Biochemist: A methionine sits on a loop of our target, between a glycine and an arginine, offering a flexible, greasy side chain to a partner. The protein is a SAM-dependent methyltransferase from Pseudomonadota, or possibly one domain of it.

The target sequence is: MAHDLLSFFTAWMAAPGRVGAIAPSGTALAELITRDISANTGPVLELGPGTGAFTYQLLKRGVRQQDLTLIEYGSDFMRLLQLRFPGTRVLWMDAARLASERLYEGAPVGAVVSGLPLLNMSPRKVISIVSGAFSYMRPGGAFYQFTYGMRCPVPRPILDRLGLRATLVDRAILNVPPAAVYRLTRRPQYKLITRDVTPAADAGVSPVKKEERKAREDCAAV

The starting design, an 86-residue minibinder, is: GDEEIEEALLQEALALAPPEDRAEVRRIHDSFPSREVRLAYLFPLAMVLADTPRGRANLRRVAERAVEQGVMRDEAEDVLEELDAA

Modelled complex:
């Protein structure tokens, strides 16, 4: 239902005769969600760029077009993005299918920026999107998600399942409409040291440190 | 009515907003041409700002009054669903 507020406000504002001269402003949100991203971030994966407001800001932050991959489900938006950002890699696909593709060699991505309406999606689809994005991300990378709601749009059970932590970056209260940005990062692996931790084939629970993972590789049964 | 709900949401948002942003929040709010658009702005603003138990309780009371009065009913019900999920 929170997406209905966004849909209503967006449609209302897109019809200028009904709203007068006032148009939605995404500048504050675009500045916030890209705040920690630069040319040094490495490859950036953007999910659901729509008309490209975050895309434009990523380029202004110094992300090179050849380092930017855009995942868009809408064919009209896909064409618009190709026209506006011809040096970027624009892929017409469902972000839930990220893990089934081969977008990169290894996991080089420094940041994921998501404009997807995760609150409107099933838990299974949210898991597929978030876990798929993290499969391309380097250990220190971060997933940035905006919301119009009052909390992280990735539910706590999903964060727990994927071994992720969500932290509030800040609120873009001067944005029209107002929004907030959350950063998802991998949790530290401090609980891996116990006296009885010997699951013989525990190879898929969460990313583990190289040292821990290396010690368990010989136990992978199948 | 509409005016009462707008005033309640605006005062709550201003009380929660950082002091340095309050003047600009007022300017943005006042720049919208109708109460309906101002309410459509104020509900998301209040949701983003309601990060304490007291703020959430205040927002719930206003959203419940909005539903009762038929003021932006669908939007107010969305707010209540978000509060219930929190």
């Amino acid at each position: 239902m929170a997406h209905d507020l966004l849909s209503f406000f967006t449609a209302w504002m897109a019809a200028p005769g009904r709203v007068g001269a006032i148009a939605p402003s995404g500048t504050a949100l675009a500045e916030l969600i890209t705040r920690d991203i630069s040319a040094n971030t490495g490859p950036v994966l953007e999910l659901g760029p729509g008309t490209g407001a975050f895309t434009y800001q990523l380029l202004k932050r110094g992300v090179r077009q050849q380092d930017l991959t855009l995942i868009e489900y809408g064919s009209d938006f896909m064409r618009l993005l190709q026209l506006r950002f011809p040096g970027t890699r624009v892929l017409w696909m469902d972000a839930a299918r990220l893990a089934s593709e081969r977008l990169y060699e290894g996991a080089p991505v420094g940041a994921v920026v998501s404009g997807l309406p995760l609150l409107n999606m099933s838990p299974r689809k949210v898991i597929s999107i978030v876990s798929g994005a993290f499969s391309y991300m380097r250990p220190g990378g971060a997933f940035y998600q905006f919301t119009y709601g009052m909390r992280c749009p990735v539910p706590r059970p999903i964060l727990d399942r994927l071994g992720l932590r969500a932290t509030l970056v800040d609120r873009a209260i001067l944005n029209v409409p107002p929004a907030a940005v959350y950063r998802l990062t991998r949790r530290p692996q401090y609980k891996l040291i116990t006296r009885d931790v010997t699951p013989a084939a525990d190879a898929g629970v969460s990313p583990v440190k190289k040292e821990e993972r290396k010690a368990r590789e010989d136990c992978a049964a199948v | 009515g509409d005016e009462e709900i707008e005033e309640a949401l605006l005062q709550e948002a201003l009380a929660l907003a950082p002091p340095e942003d309050r003047a600009e929040v007022r300017r943005i709010h006042d720049s919208f041409p109708s109460r309906e658009v101002r309410l459509a702005y104020l509900f998301p603003l209040a949701m983003v700002l309601a990060d304490t138990p007291r703020g959430r309780a205040n927002l719930r009371r206003v959203a419940e009054r909005a539903v009762e009065q038929g003021v932006m009913r669908d939007e107010a019900e969305d707010v209540l669903e978000e509060l219930d999920a929190a």

What does the interface look like?

Structural biologist: Every structure and binding change here is a computer prediction, not a measurement. The binder's second helix lies against target Leu174, its third against target Phe9, Ile173 and Pro178, and its fifth against that methionine, Met150. Binder Asp51 forms a salt bridge with target Arg171. Each design is compared with the parent, meaning the best one so far.

Biochemist: What does V79A/A86M do to the binder?

Structural biologist: Predicted affinity rises. In the fifth helix, Val79 has no steady target contact, while Ala79 grazes target Met150. At the binder's tip, Ala86 only brushes target Arg151, whereas Met86 rests against Met150. Binder Ala50 also meets Met150, and binder Asp78 loses an unfavorable approach to target Asp4. Better burial of Met150 may help, but neither mutation can take the credit alone. This design becomes the parent.

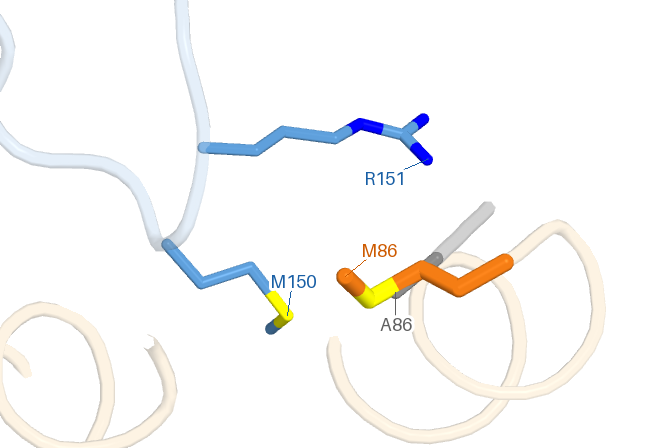
A86M is shown near target Met150 and Arg151, with the old side chain gray, the new one orange and target residues blue. These views use one predicted model apiece and draw its polar contacts as dashes; the description keeps to bonds found in a majority of the models.

Biochemist: And E82M, in the fifth helix?

Structural biologist: It is disfavored by the calculation. Glu82 lies against target Met150 and Arg151 and forms a salt bridge with the arginine. Methionine keeps the Met150 contact and reaches target Met1, but lets go of Arg151. The added hydrophobic contact apparently cannot replace the charge pair.

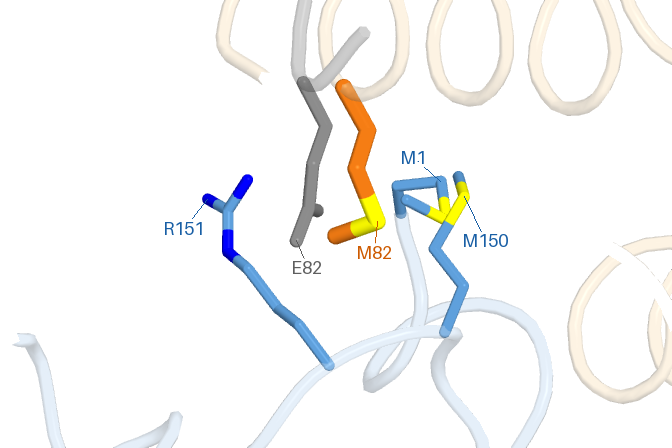
E82M is shown with target Met1, Met150 and Arg151.

Biochemist: What about F32V, in the loop after the second helix?

Structural biologist: That design is expected to be a weaker binder. Phe32 touches both Phe9 and Val176 of the target. Valine loses both and meets target Trp12 instead, probably because it is too short to span the original pair.

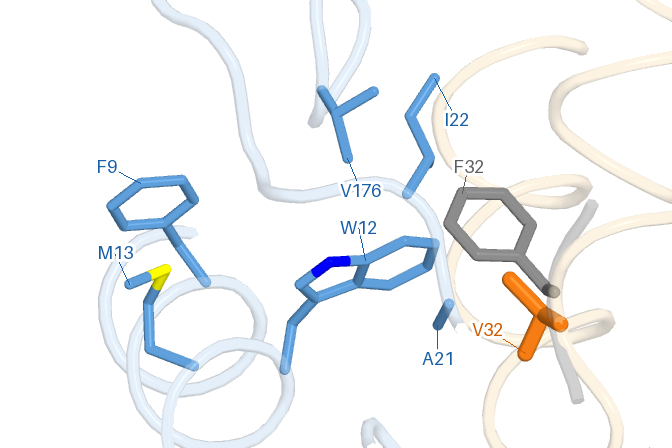
F32V is shown with target residues including Phe9, Trp12 and Val176.

Biochemist: How does L45W fare in the third helix?

Structural biologist: Predicted affinity falls sharply. Leu45 sits against target Ile173 and Pro178, and so does tryptophan, while binder Pro18 and Pro44 even gain contacts. The contacts alone don't explain the loss, though the large, rigid indole may fit this spot less well than leucine.

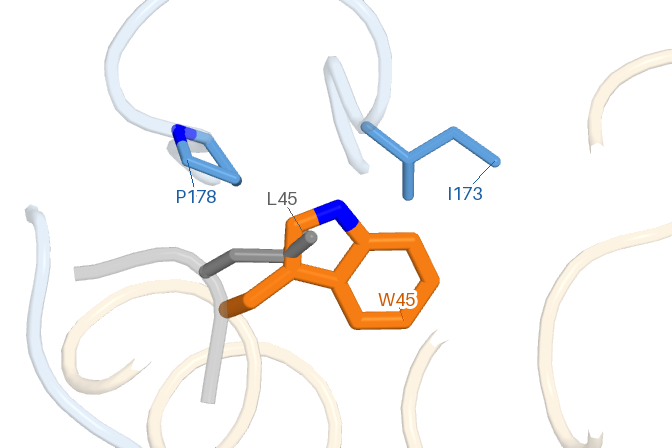
L45W is shown with target Ile173 and Pro178.

Biochemist: What happens with M47Y/A85Y?

Structural biologist: Predicted affinity is essentially unchanged. In the third helix, Tyr47 retains the methionine's contact with target Met150 and adds target Leu5. In the fifth, residue 85 only skims target Arg151 as either alanine or tyrosine. Other contacts come and go, with binder Phe32 leaving target Phe9 and Val176, so gains and losses may cancel. The parent stays.

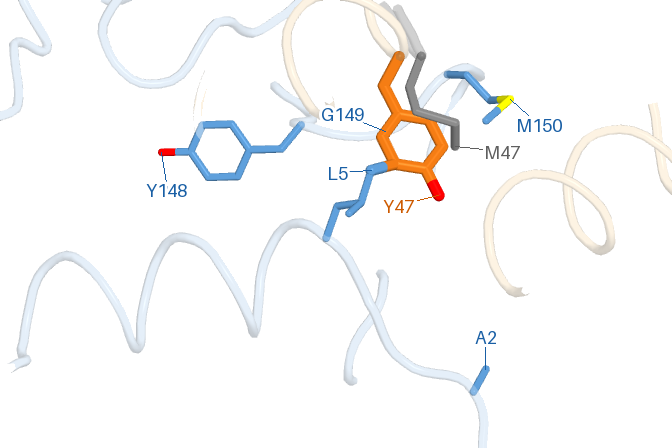
M47Y is shown with target residues including Leu5, Gly149 and Met150.

Biochemist: And A50M, in the loop after the third helix?

Structural biologist: The calculation disfavors it. Ala50 tucks against target Met150, but the longer methionine finds no steady partner, and neighboring binder Leu49 switches from target Arg171 to Ile173. There may be room here only for a small side chain.

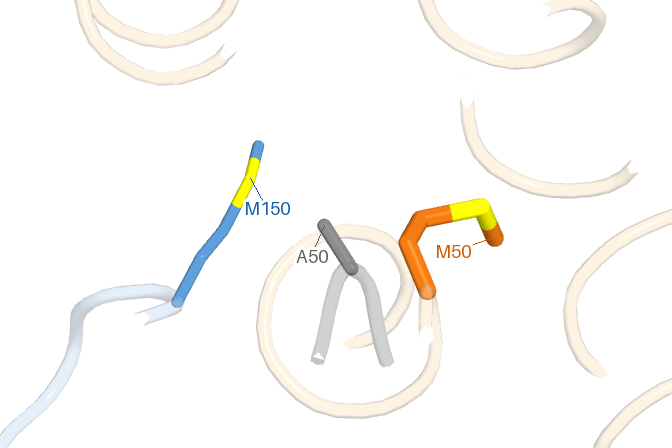
A50M is shown with target Met150.

Biochemist: What about V48A/L49K, at the end of the third helix?

Structural biologist: The design is expected to be a much weaker binder. In the parent, Val48 nestles against target Pro178 and Ala179, and Leu49 lies along target Arg171. The mutant cannot be placed reliably, so its contacts are unknown. Alanine offers less hydrophobic surface and lysine could repel the arginine, but their effects cannot be separated.

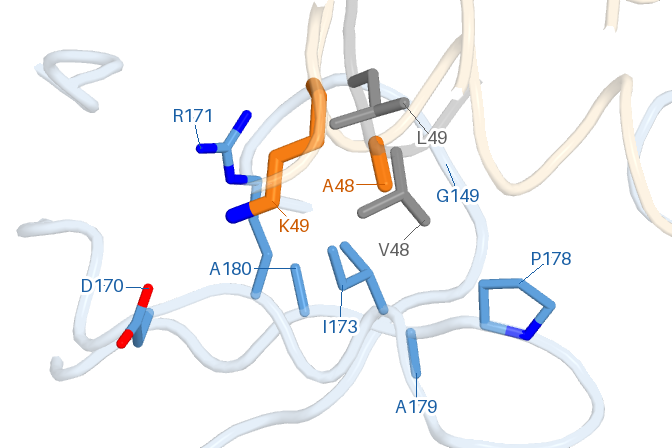
V48A/L49K is laid onto the parent's pose, with target residues including Arg171, Pro178 and Ala179.

Biochemist: What does L49W do by itself?

Structural biologist: Predicted affinity falls steeply. Again no dependable binding arrangement emerges, so I cannot say what tryptophan touches. Its double ring may be too bulky for the space leucine occupies beside target Arg171.

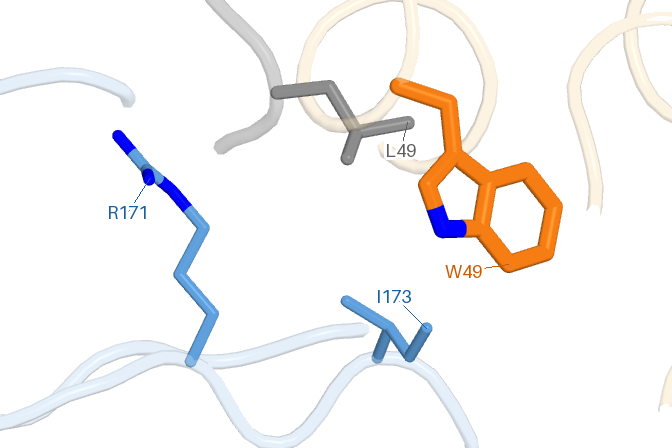
L49W is shown with target Arg171 and Ile173.

Biochemist: And L49Y?

Structural biologist: It is strongly disfavored by the calculation, and the binder's placement is uncertain here too. Aromatic rings often stack well on arginine, yet neither ring works as a replacement for leucine against target Arg171. That suggests a problem of shape.

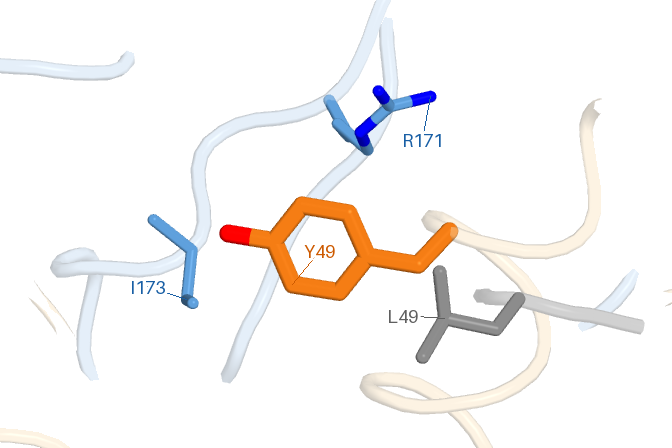
L49Y is shown with target Arg171 and Ile173.

Biochemist: How about V37T, earlier in the third helix?

Structural biologist: The calculation is indifferent to it. Threonine has nearly valine's shape and keeps its contact with target Trp12, so a hydroxyl seems tolerable here. Binder Phe32 slips off target Phe9 and Val176, while binder Pro44 picks up Phe9. We keep the parent.

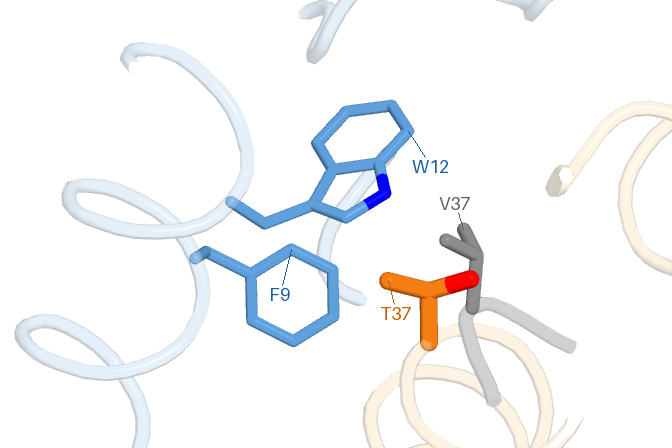
V37T is shown with target Phe9 and Trp12.

Biochemist: What comes of F43P?

Structural biologist: A far weaker binder is expected. Neither side chain holds a steady target contact, yet the binder shifts, losing the contact of its Phe32 with target Phe9 and that of its Ala50 with target Met150. Proline lacks a backbone amide hydrogen, and right beside binder Pro44 it may distort the third helix. Losing the phenyl ring could also loosen the binder's own fold.

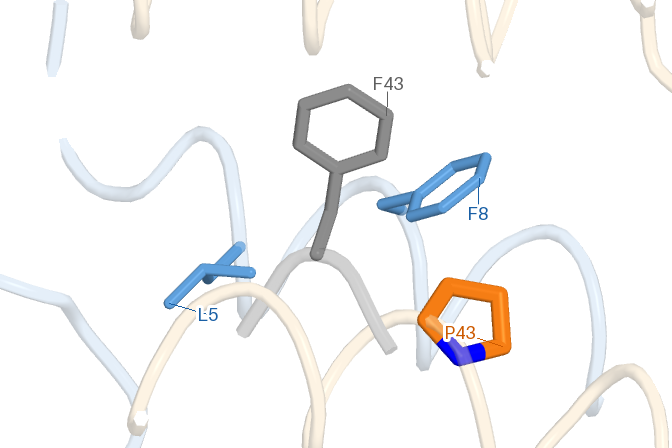
F43P is shown with target Leu5 and Phe8.

Biochemist: Back at position 49, what about L49E?

Structural biologist: Predicted affinity holds about level, so the parent stands. Glutamate lies along target Arg171 as leucine does, but forms no salt bridge, and binder Asp51 loses its close packing with that arginine. The position apparently need not be hydrophobic, since a slender acid is tolerated where rings are not.

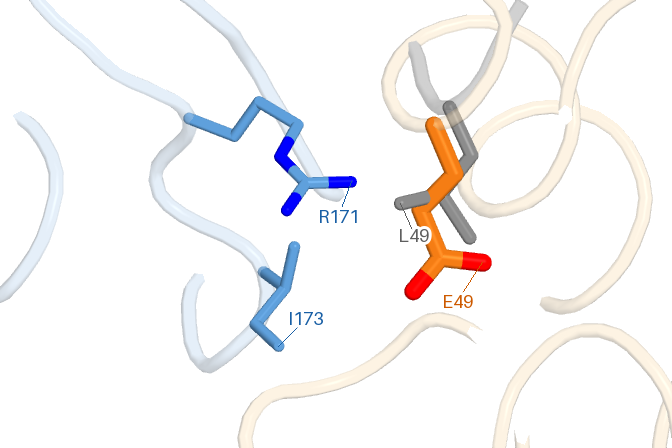
L49E is shown with target Arg171 and Ile173.

Biochemist: And F32R?

Structural biologist: Predicted affinity falls. Arginine loses phenylalanine's contact with target Phe9 and only grazes target Val176, and the binder moves on the surface. Together with the valine result, this suggests that the hydrophobic ring suits the site better than either a short branch or a long, charged chain.

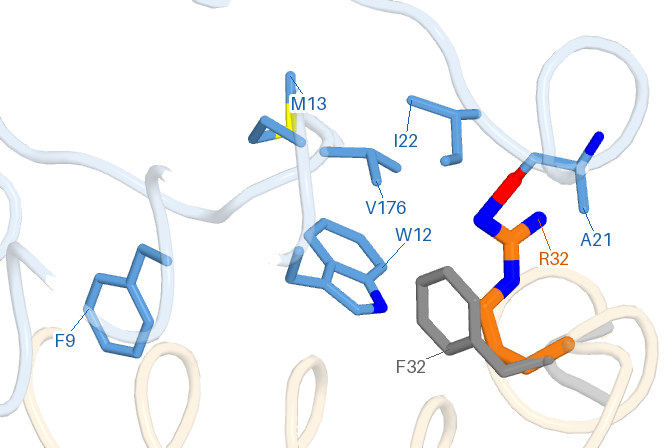
F32R is shown with target residues including Phe9, Trp12 and Val176.

Biochemist: What does P44F do, in the middle of the third helix?

Structural biologist: It is favored by the calculation. Pro44 touches target Leu5, whereas phenylalanine reaches target Phe9, Tyr148, Pro177 and Pro178, although binder Met47 loses touch with target Met150. Aromatic and proline rings are good partners for a phenyl group, which probably fills a hollow among them. Removing a proline may also steady the helix. This is the new parent.

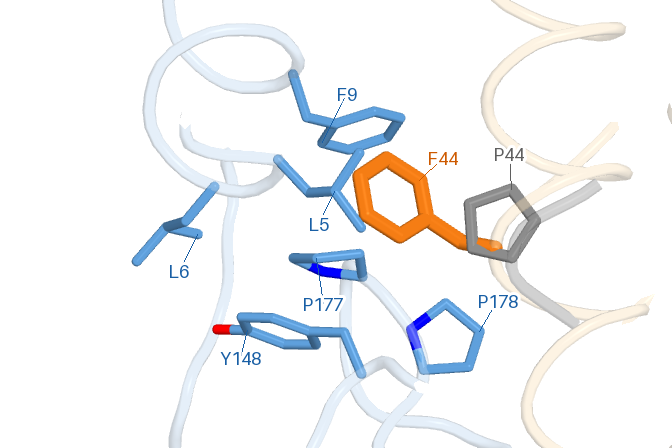
P44F is shown with target residues including Phe9, Tyr148, Pro177 and Pro178.

Biochemist: What about D21E/L59M?

Structural biologist: The design is expected to bind about as well as the parent, which we keep. Residue 21, in the second helix, still touches target Leu174, and residue 59, in the fourth, still touches target Met150, which binder Met47 also regains. Both mutations preserve the side chain's character, consistent with so little change.

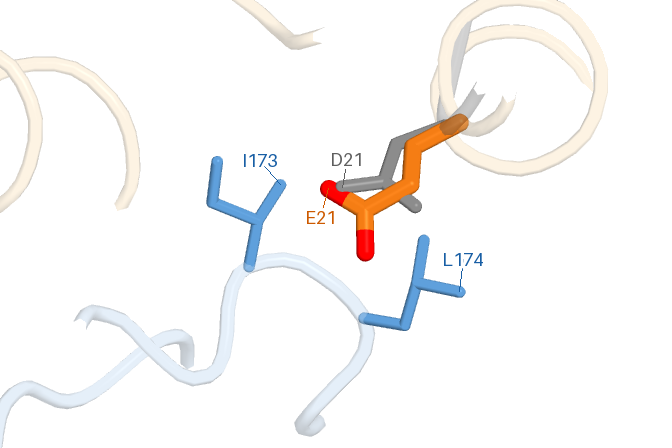
D21E is shown with target Ile173 and Leu174.

Biochemist: And L83Y, in the fifth helix?

Structural biologist: Predicted affinity drops a long way. Tyrosine touches target Met150 just as leucine does, but the binder shifts. Its Leu59 leaves Met150 and its Glu82 no longer lies against target Arg151, while new contacts form with target Phe8. The larger ring probably crowds the cluster around Met150.

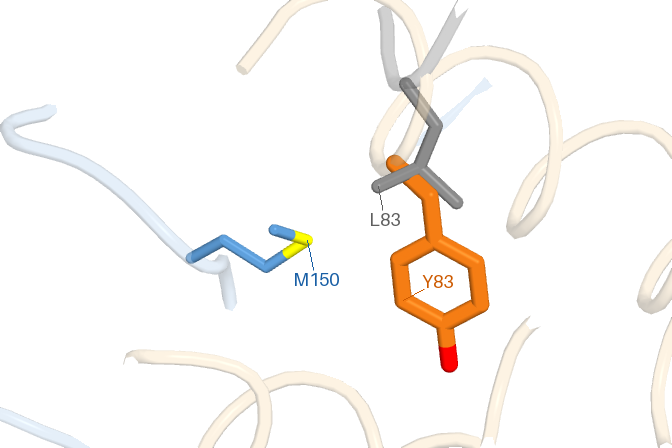
L83Y is shown with target Met150.

Biochemist: Which design comes out best overall?

Structural biologist: The one carrying P44F/V79A/A86M. It is expected to be a much stronger binder than the starting design, and its interface is predicted with confidence.

Its sequence is: GDEEIEEALLQEALALAPPEDRAEVRRIHDSFPSREVRLAYLFFLAMVLADTPRGRANLRRVAERAVEQGVMRDEAEDALEELDAM

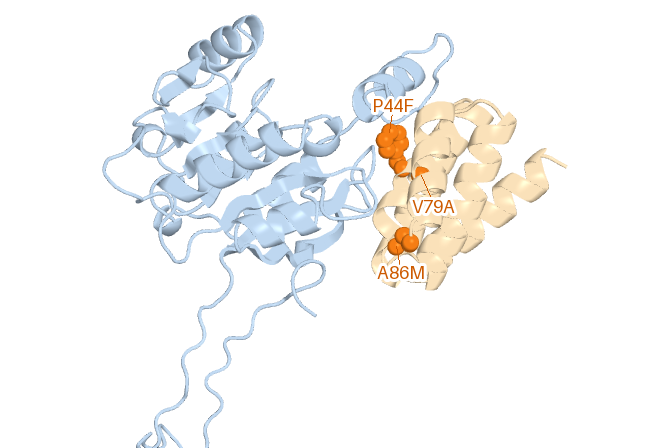
The final complex is shown with the target pale blue, the binder pale orange and the side chains that differ from the start as orange spheres.

Biochemist: So what does this target want from a binder?

Structural biologist: The predictions favor a hydrophobic center with charge pairs at its edges. That means phenylalanine at binder position 44, among target Phe9, Tyr148, Pro177 and Pro178, and another at 32, spanning target Phe9 and Val176. Beside them, aliphatic Leu45 and Val48 cover target Ile173, Pro178 and Ala179, while the second helix covers target Leu174.

Around target Met150, they favor moderate hydrophobic side chains at binder positions 59 and 83 and a small one at 50. Ala79 and Met86 are supported only as a pair, and Met86 has no steady target contact in the final model. Acids at binder positions 51 and 82 pair with target Arg171 and Arg151, and position 49 accepts leucine or glutamate.

The calculations argue against large rings at 45, 49 and 83, proline at 43, valine or arginine at 32, methionine at 50 or 82, and the V48A/L49K combination. Extra bulk is favored where there seems to be space to fill, and is often costly where a smaller side chain already meets the target.